Substitutions in a nanobody against ApaG

An aspartate on a strand of ApaG, the target protein from Bdellovibrio bacteriovorus, sits amid polar and aromatic side chains of the starting nanobody. The site around it consists mostly of strands, with a few loops alongside. All structures and binding effects described here are computed, and none has been measured in a laboratory.

Target sequence: MQKTSIPDFQITAKVVYVPSESRPDEGYHFFAYKITITNTGSTPAQLMSRHWVITDALGKKEEVRGPGVVGLQPKIQPGQTFEYDSACPLTTSTGSMVGRYFFVGESGESFSVEVPEFYLIAPLALH

Starting binder sequence: EVQLVESGGGVVQPGRSLRLSCAASGFLISSDSIHWVRQAPGKGLEWIGNINLIEWTSYNPSLKSLVTISRDDSTNTLYLQMNSLRAEDTAIYYCARRSFIEIKDGFQYWGKGTLVTVSS

Predicted complex (target, then binder):
Amino acid sequence: MQKTSIPDFQITAKVVYVPSESRPDEGYHFFAYKITITNTGSTPAQLMSRHWVITDALGKKEEVRGPGVVGLQPKIQPGQTFEYDSACPLTTSTGSMVGRYFFVGESGESFSVEVPEFYLIAPLALH
Amino acid sequence: EVQLVESGGGVVQPGRSLRLSCAASGFLISSDSIHWVRQAPGKGLEWIGNINLIEWTSYNPSLKSLVTISRDDSTNTLYLQMNSLRAEDTAIYYCARRSFIEIKDGFQYWGKGTLVTVSS
């Protein structure tokens, strides 16, 4: 499959369930995640905003939009990896996140990069 | 009354190391994400990095090889270790608290800052 002609970015996510911050018997499941954003292209771009769609195990969706990430709008140079961490509580023991980062390139052009869906999965519980 | 108080700034020679402290009160430093941010004279804010409640750290990639963030939960204190200091590291250094939860975004509390001057 061919990639699009959009500036090249690679995005990965690492997810951990945090038992000490979770209350499973009250329907509160706390997931921490670390995002890595690598500019594999040849020109710098500035991350301006984010959009997340969070889906729980019942199919209920929540959308989050906001400026930047962790209060920042980083300019990411060619070959540079920007990383940050955050958390997502869920009312079900599993769910997923899928998202998009919106960038402005060096010439002022706007574009976006999809964050592939990643899963939030608590350790198995008895039925 | 949440407070963050930075200390350890001063004048240092290029090439030296310096450790800054951020003493927190009114909350547990282990309960949220705490960040170091700096502002050079006449410049905008520059993020240095953070440590979160599960002790994950993330760093500004242009500074990653030069800085280390740690915390001491028993003294409720955050640290910034800076190595191989350069003139461009001259700035006011702030610690700031922000919610670790994705939906609750924004820096809630800032310290007053501590000045670091790297003189050549």

Residues are numbered sequentially along each chain, without an antibody numbering scheme. The aspartate is target Asp85, which takes hydrogen bonds from Asn50, Asn52 and Ser58 in the binder's CDR2 loop. The binder's CDR3 loop runs along target Ser86 and Ala87 and reaches target Arg50. Each candidate is compared with the parent sequence, meaning the best design so far.

1. Ser58 to Val in CDR2, together with Asp105 to Met in CDR3, is predicted to come out probably behind the parent sequence. Binder Ser58 hydrogen-bonds to target Lys34 and Asp85, whereas valine only rests against target Glu83 and Tyr84. Binder Asp105 forms a salt bridge with target Arg50, and methionine finds no lasting partner. Either polar loss could be responsible, and neither substitution is kept.

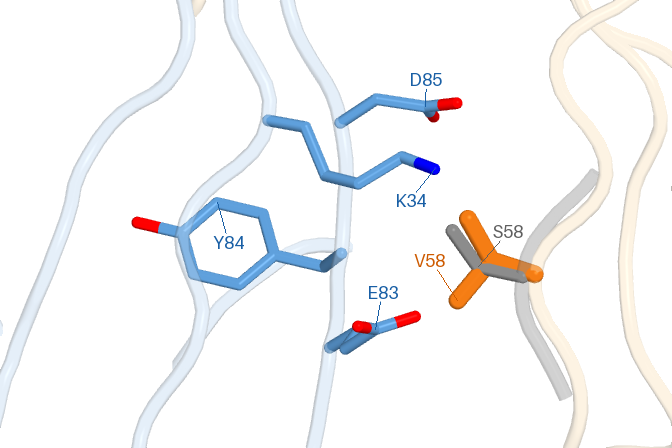
Binder Ser58 to Val beside target Lys34, Glu83, Tyr84 and Asp85, with the old side chain gray, the new one orange and the target residues blue. In every panel, a dashed line is a polar contact in that particular model; the text goes by what most predictions agree on, which may be fewer bonds.

2. With Trp56 to Tyr in CDR2, the binder is predicted to hold the target far less firmly. The tryptophan lies across target Lys14, Val16, Ala32, Tyr33, Lys34 and Asp85. The tyrosine version cannot be placed reliably, so its contacts are unknown. A smaller, more polar ring plausibly covers this broad strand surface less well. Trp56 stays.

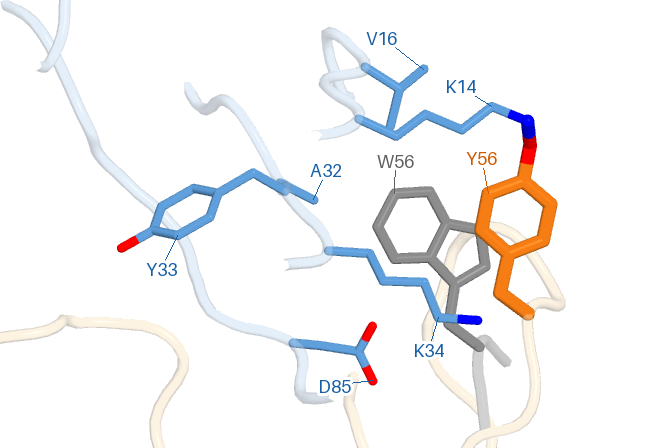
Binder Trp56 to Tyr, with target Lys14, Val16, Ala32, Tyr33, Lys34 and Asp85.

3. Phe100 to Met is tried in CDR3; predicted binding rises sharply. Methionine keeps the backbone hydrogen bonds to target Ser86 and Ala87 and still touches both residues and target Ala32, but gives up the ring's contacts with target Phe30 and Asp85. The contacts alone do not explain the gain, although a flexible nonpolar chain may fit more easily than a rigid ring. This candidate becomes the parent sequence.

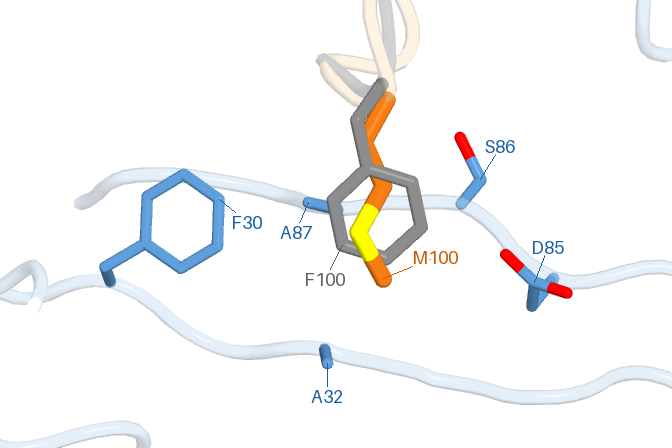
Binder Phe100 to Met among target Phe30, Ala32, Asp85, Ser86 and Ala87.

4. The Ile54 to Val change in CDR2 is expected to hurt binding slightly. Isoleucine touches target Val18, and valine touches target Val16 as well. Nearby contacts shift, with binder Trp56 leaving target Asp85 and binder Met100 leaving target Ala32. The shorter side chain may let the loop settle a little less favorably, and it is not kept.

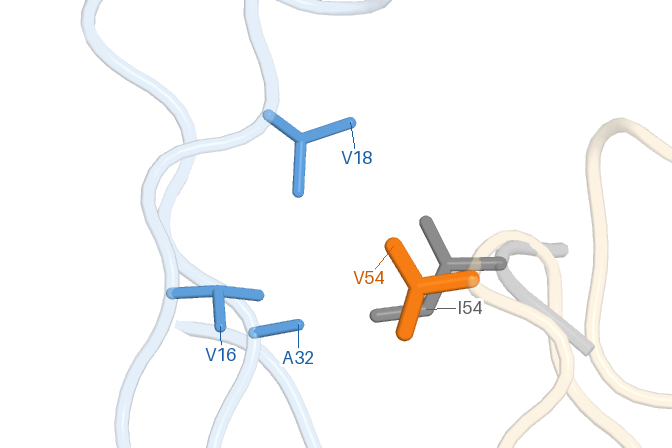
Binder Ile54 to Val near target Val16, Val18 and Ala32.

5. If Arg98 to Gln is tested in CDR3, it should, by prediction, come out behind the parent sequence. Both side chains lean on target Val70, so the direct contact offers no explanation. Elsewhere, binder Ser58, Met100 and Ile101 lose their packing against target Glu83, Ala32 and Phe30, respectively. Arginine's length or charge may help position the loop, and Arg98 remains.

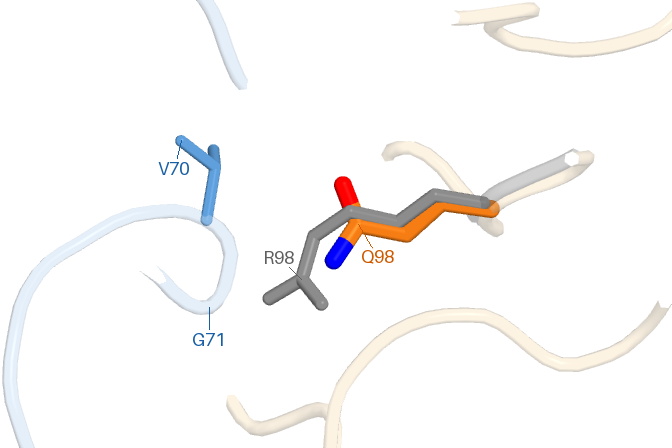
Binder Arg98 to Gln beside target Val70 and Gly71.

6. With Ile54 to Val and the CDR3 substitution Gln108 to Asp, the modelled binder holds the target less firmly. Valine again adds target Val16 to its contact with Val18, while binder position 108 has no stable target contact before or after. Binder Ser31 gains a hydrogen bond to target Glu21, but binder Ser58 loses its bond to target Asp85. The drop is clearer than with valine alone, suggesting an indirect cost from the aspartate. Both are set aside.

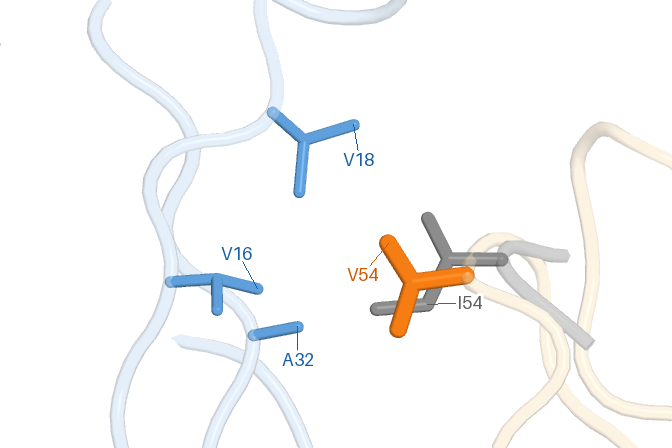
Binder Ile54 to Val, with target Val16, Val18 and Ala32.

7. Arg98 to Thr is tried; binding drops in the model. The short, branched threonine no longer reaches target Val70. Further along CDR3, binder Glu102 loses its hydrogen bond to target Tyr33 and a backbone hydrogen bond with target Arg50, while binder Ile103 picks up contacts with that arginine. This rearrangement fits the idea that position 98 helps arrange the loop. The parent sequence stands.

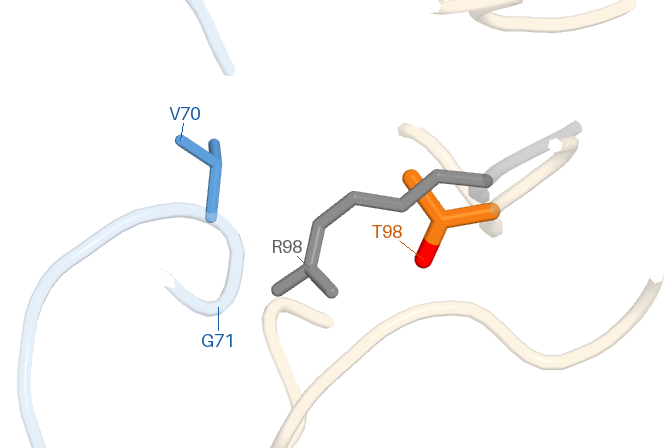
Binder Arg98 to Thr near target Val70 and Gly71.

8. The combined change of Arg98 to Phe and Met100 to Ser is predicted to hurt binding greatly. Phenylalanine still touches target Val70. Serine preserves the backbone hydrogen bonds to target Ser86 and Ala87, but loses methionine's packing against target Ala32 and Ala87. Lost nonpolar bulk and lost positive charge are both plausible causes, and this candidate cannot separate them. Neither substitution goes forward.

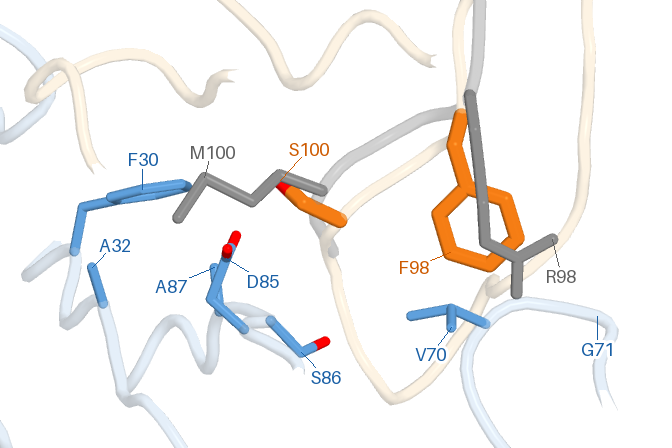
Binder Arg98 to Phe and Met100 to Ser, with target residues including Ala32, Val70, Ser86 and Ala87.

9. If Ile54 to Val and Ser58 to Asn are tested together, they are expected to come out about level with the parent sequence. Valine keeps the contact with target Val18. In this parent sequence, binder Ser58 touches target Glu83 and hydrogen-bonds to target Asp85; asparagine does both, and also bonds to target Lys34 and touches target Tyr84. Since valine alone is slightly unfavorable, small opposing effects may be cancelling. The pair is not adopted.

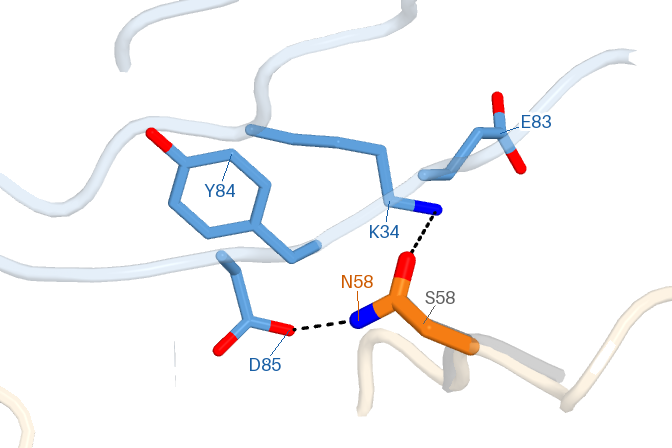
Binder Ser58 to Asn among target Lys34, Glu83, Tyr84 and Asp85.

10. With Ser58 to Asn alone, the binder is predicted to hold the target slightly more firmly. Asparagine again adds the hydrogen bond to target Lys34 and the packing against target Tyr84. An amide can both accept and donate hydrogen bonds, which probably suits a place between target Lys34 and Asp85. Losing the salt bridge from binder framework Lys64 to target Glu83 may limit the gain. Asn58 joins Met100 in the parent sequence.

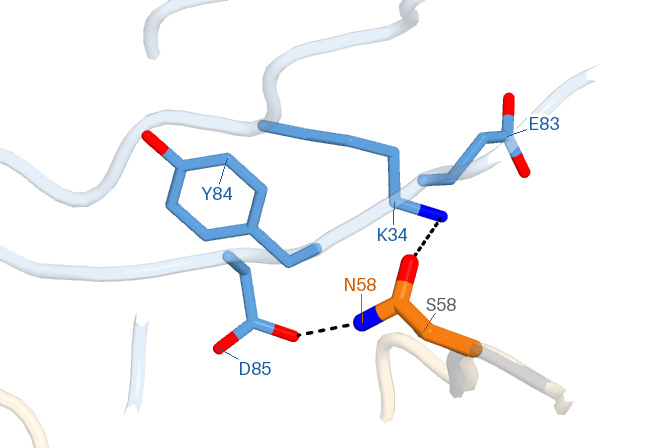
Binder Ser58 to Asn, with target Lys34, Glu83, Tyr84 and Asp85.

11. Arg98 to Lys and Ile103 to Gly are tried together in CDR3; computed binding rises slightly. Lysine keeps a long, positive side chain against target Val70. Binder Ile103 has no persistent target contact in the parent sequence, and glycine only grazes target Arg50 and Val64. Its neighbor, binder Glu102, gains packing against target Val64, perhaps because the loop has more freedom. Neither substitution can be credited alone, and both are carried forward.

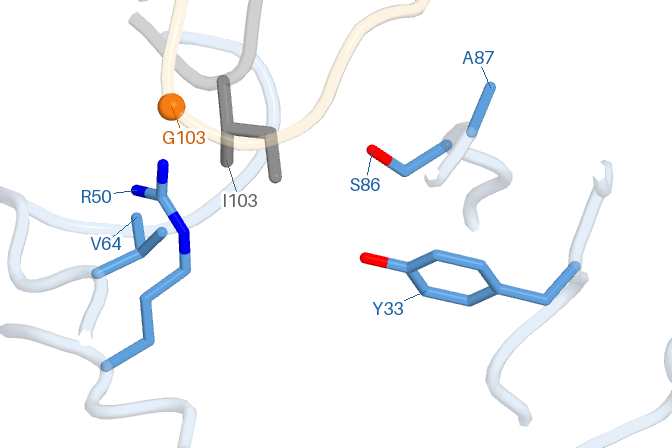
Binder Ile103 to Gly near target Tyr33, Arg50, Val64, Ser86 and Ala87.

12. The Trp56 to Ile change hurts predicted binding. Where tryptophan spreads from target Lys14 and Val16 across to Asp85, isoleucine merely brushes target Lys34 and Asp85. Binder Thr57 also loses its backbone hydrogen bond to target Lys34. Taken with the tyrosine result, this suggests that the patch favors the broad, flat indole ring. Trp56 is retained.

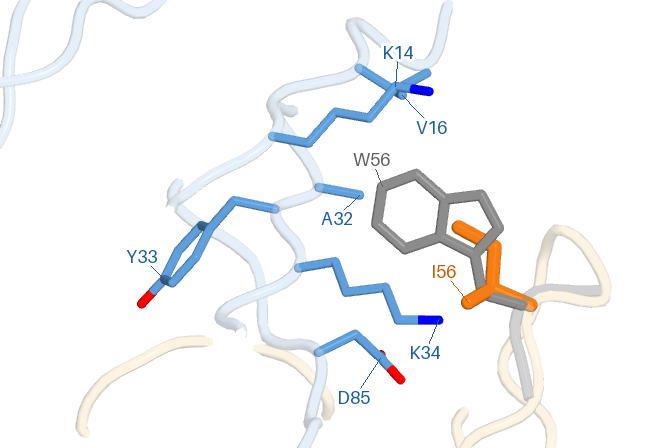
Binder Trp56 to Ile beside target Lys14, Val16, Ala32, Tyr33, Lys34 and Asp85.

13. If Asn52 to Pro is tested in CDR2, it is predicted to come out far behind the parent sequence. Proline still touches target Asp85 but cannot donate the hydrogen bond that asparagine supplies. Binder Leu53 shifts from target Glu21 and Phe30 to target Val18, which binder Ile54 no longer touches. Proline's constrained backbone may distort the loop, and the substitution is dropped.

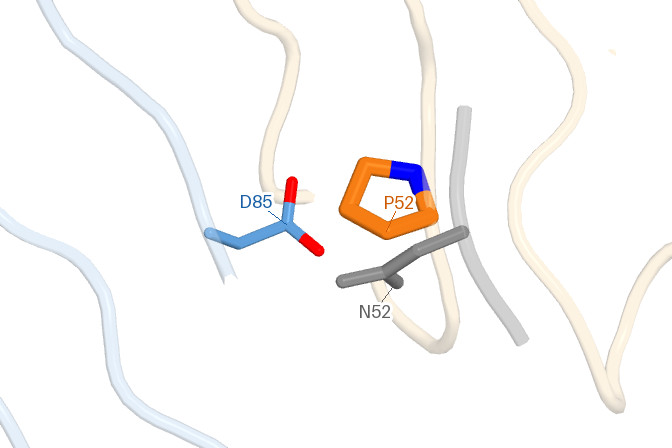
Binder Asn52 to Pro beside target Asp85.

14. With Asn58 to Glu, the binder is expected to hold the target less firmly. Glutamate keeps the packing against target Glu83 and Tyr84 but loses the hydrogen bonds to target Lys34 and Asp85. It also brings a negative charge close to target Glu83 and Asp85, so repulsion probably adds to the cost. Asn58 stays.

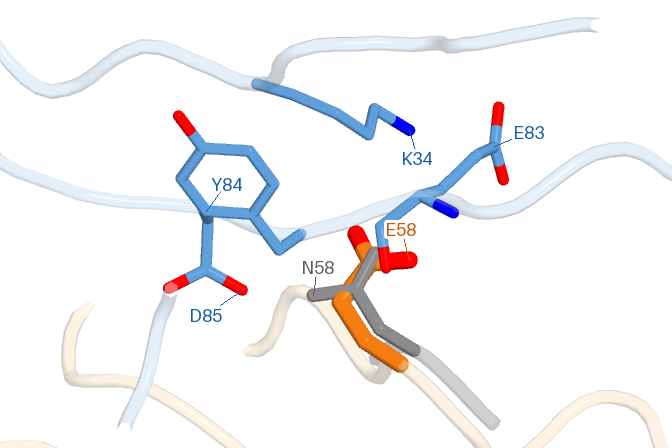
Binder Asn58 to Glu among target Lys34, Glu83, Tyr84 and Asp85.

15. Asn58 to Thr is tried; modelled binding drops slightly. Threonine also rests against target Glu83 and Tyr84, yet despite its hydroxyl it makes neither of asparagine's hydrogen bonds. As with glutamate, binder Thr57 loses its backbone bond to target Lys34. The milder penalty is consistent with losing these bonds without adding repulsion. The parent sequence is unchanged.

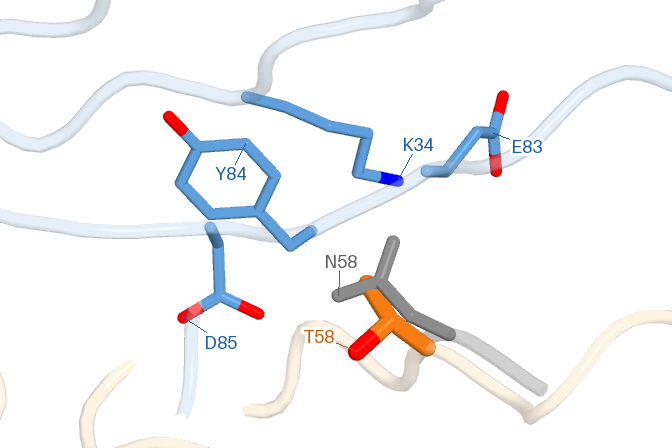
Binder Asn58 to Thr, with target Lys34, Glu83, Tyr84 and Asp85.

16. The Asn52 to Arg change is predicted to hurt binding severely. Arginine replaces the hydrogen bond to target Asp85 with a salt bridge, which looks attractive in isolation. As with proline, however, binder Leu53 leaves target Glu21 and Phe30, and binder Ile54 leaves target Val18. Accommodating the long side chain probably displaces the loop at a cost the charge pair cannot repay. Asn52 remains.

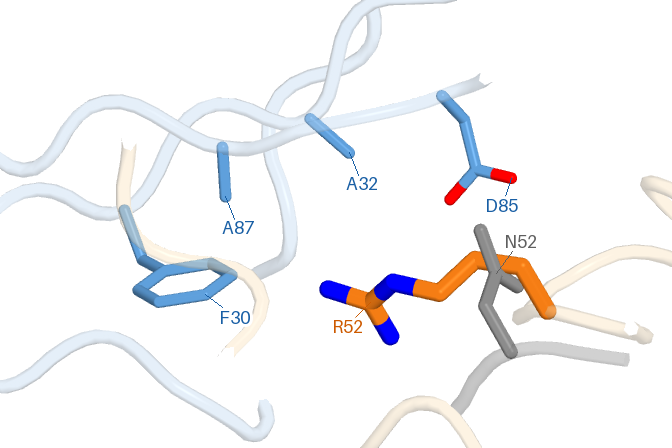
Binder Asn52 to Arg near target Phe30, Ala32, Asp85 and Ala87.

The best design overall is candidate 11, which carries Ser58 to Asn, Arg98 to Lys, Phe100 to Met and Ile103 to Gly. It is predicted to bind far better than the starting nanobody, and its interface is modelled with confidence.

Final binder sequence: EVQLVESGGGVVQPGRSLRLSCAASGFLISSDSIHWVRQAPGKGLEWIGNINLIEWTNYNPSLKSLVTISRDDSTNTLYLQMNSLRAEDTAIYYCARKSMIEGKDGFQYWGKGTLVTVSS

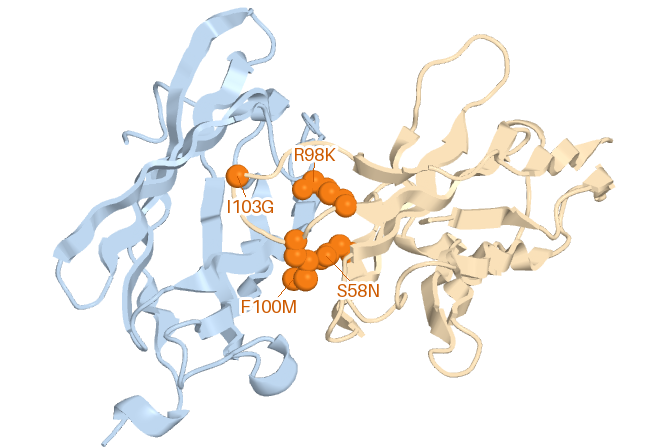
The whole final complex, with the target pale blue, the binder pale orange and the side chains that differ from the start as orange spheres.

Against this target, the predictions favor compact, neutral amides around target Asp85, supplied by binder Asn52, Asn58 and the unvaried Asn50, with Asn58 also reaching target Lys34. They favor tryptophan at binder position 56 to cover the strands and, mildly, isoleucine at 54 against target Val18. In the binder's framework, Trp47 and Pro61 rest against target Phe82, though their contribution is untested.

In the binder's CDR3, the predictions favor flexible, nonpolar methionine at 100, the largest single gain, where the backbone bonds to target Ser86 and Ala87. They also favor a long, positive side chain at 98 against target Val70, and accept glycine at 103 alongside Lys98. Binder Glu102 and Asp105 pair with target Arg50, although neither is varied alone.

The changes to avoid in the binder, by prediction, are proline or arginine at 52, smaller side chains at 56, negative charge or lost hydrogen bonds at 58, and neutral replacements at 98. A new contact, even a salt bridge, is best judged together with what the neighboring residues lose.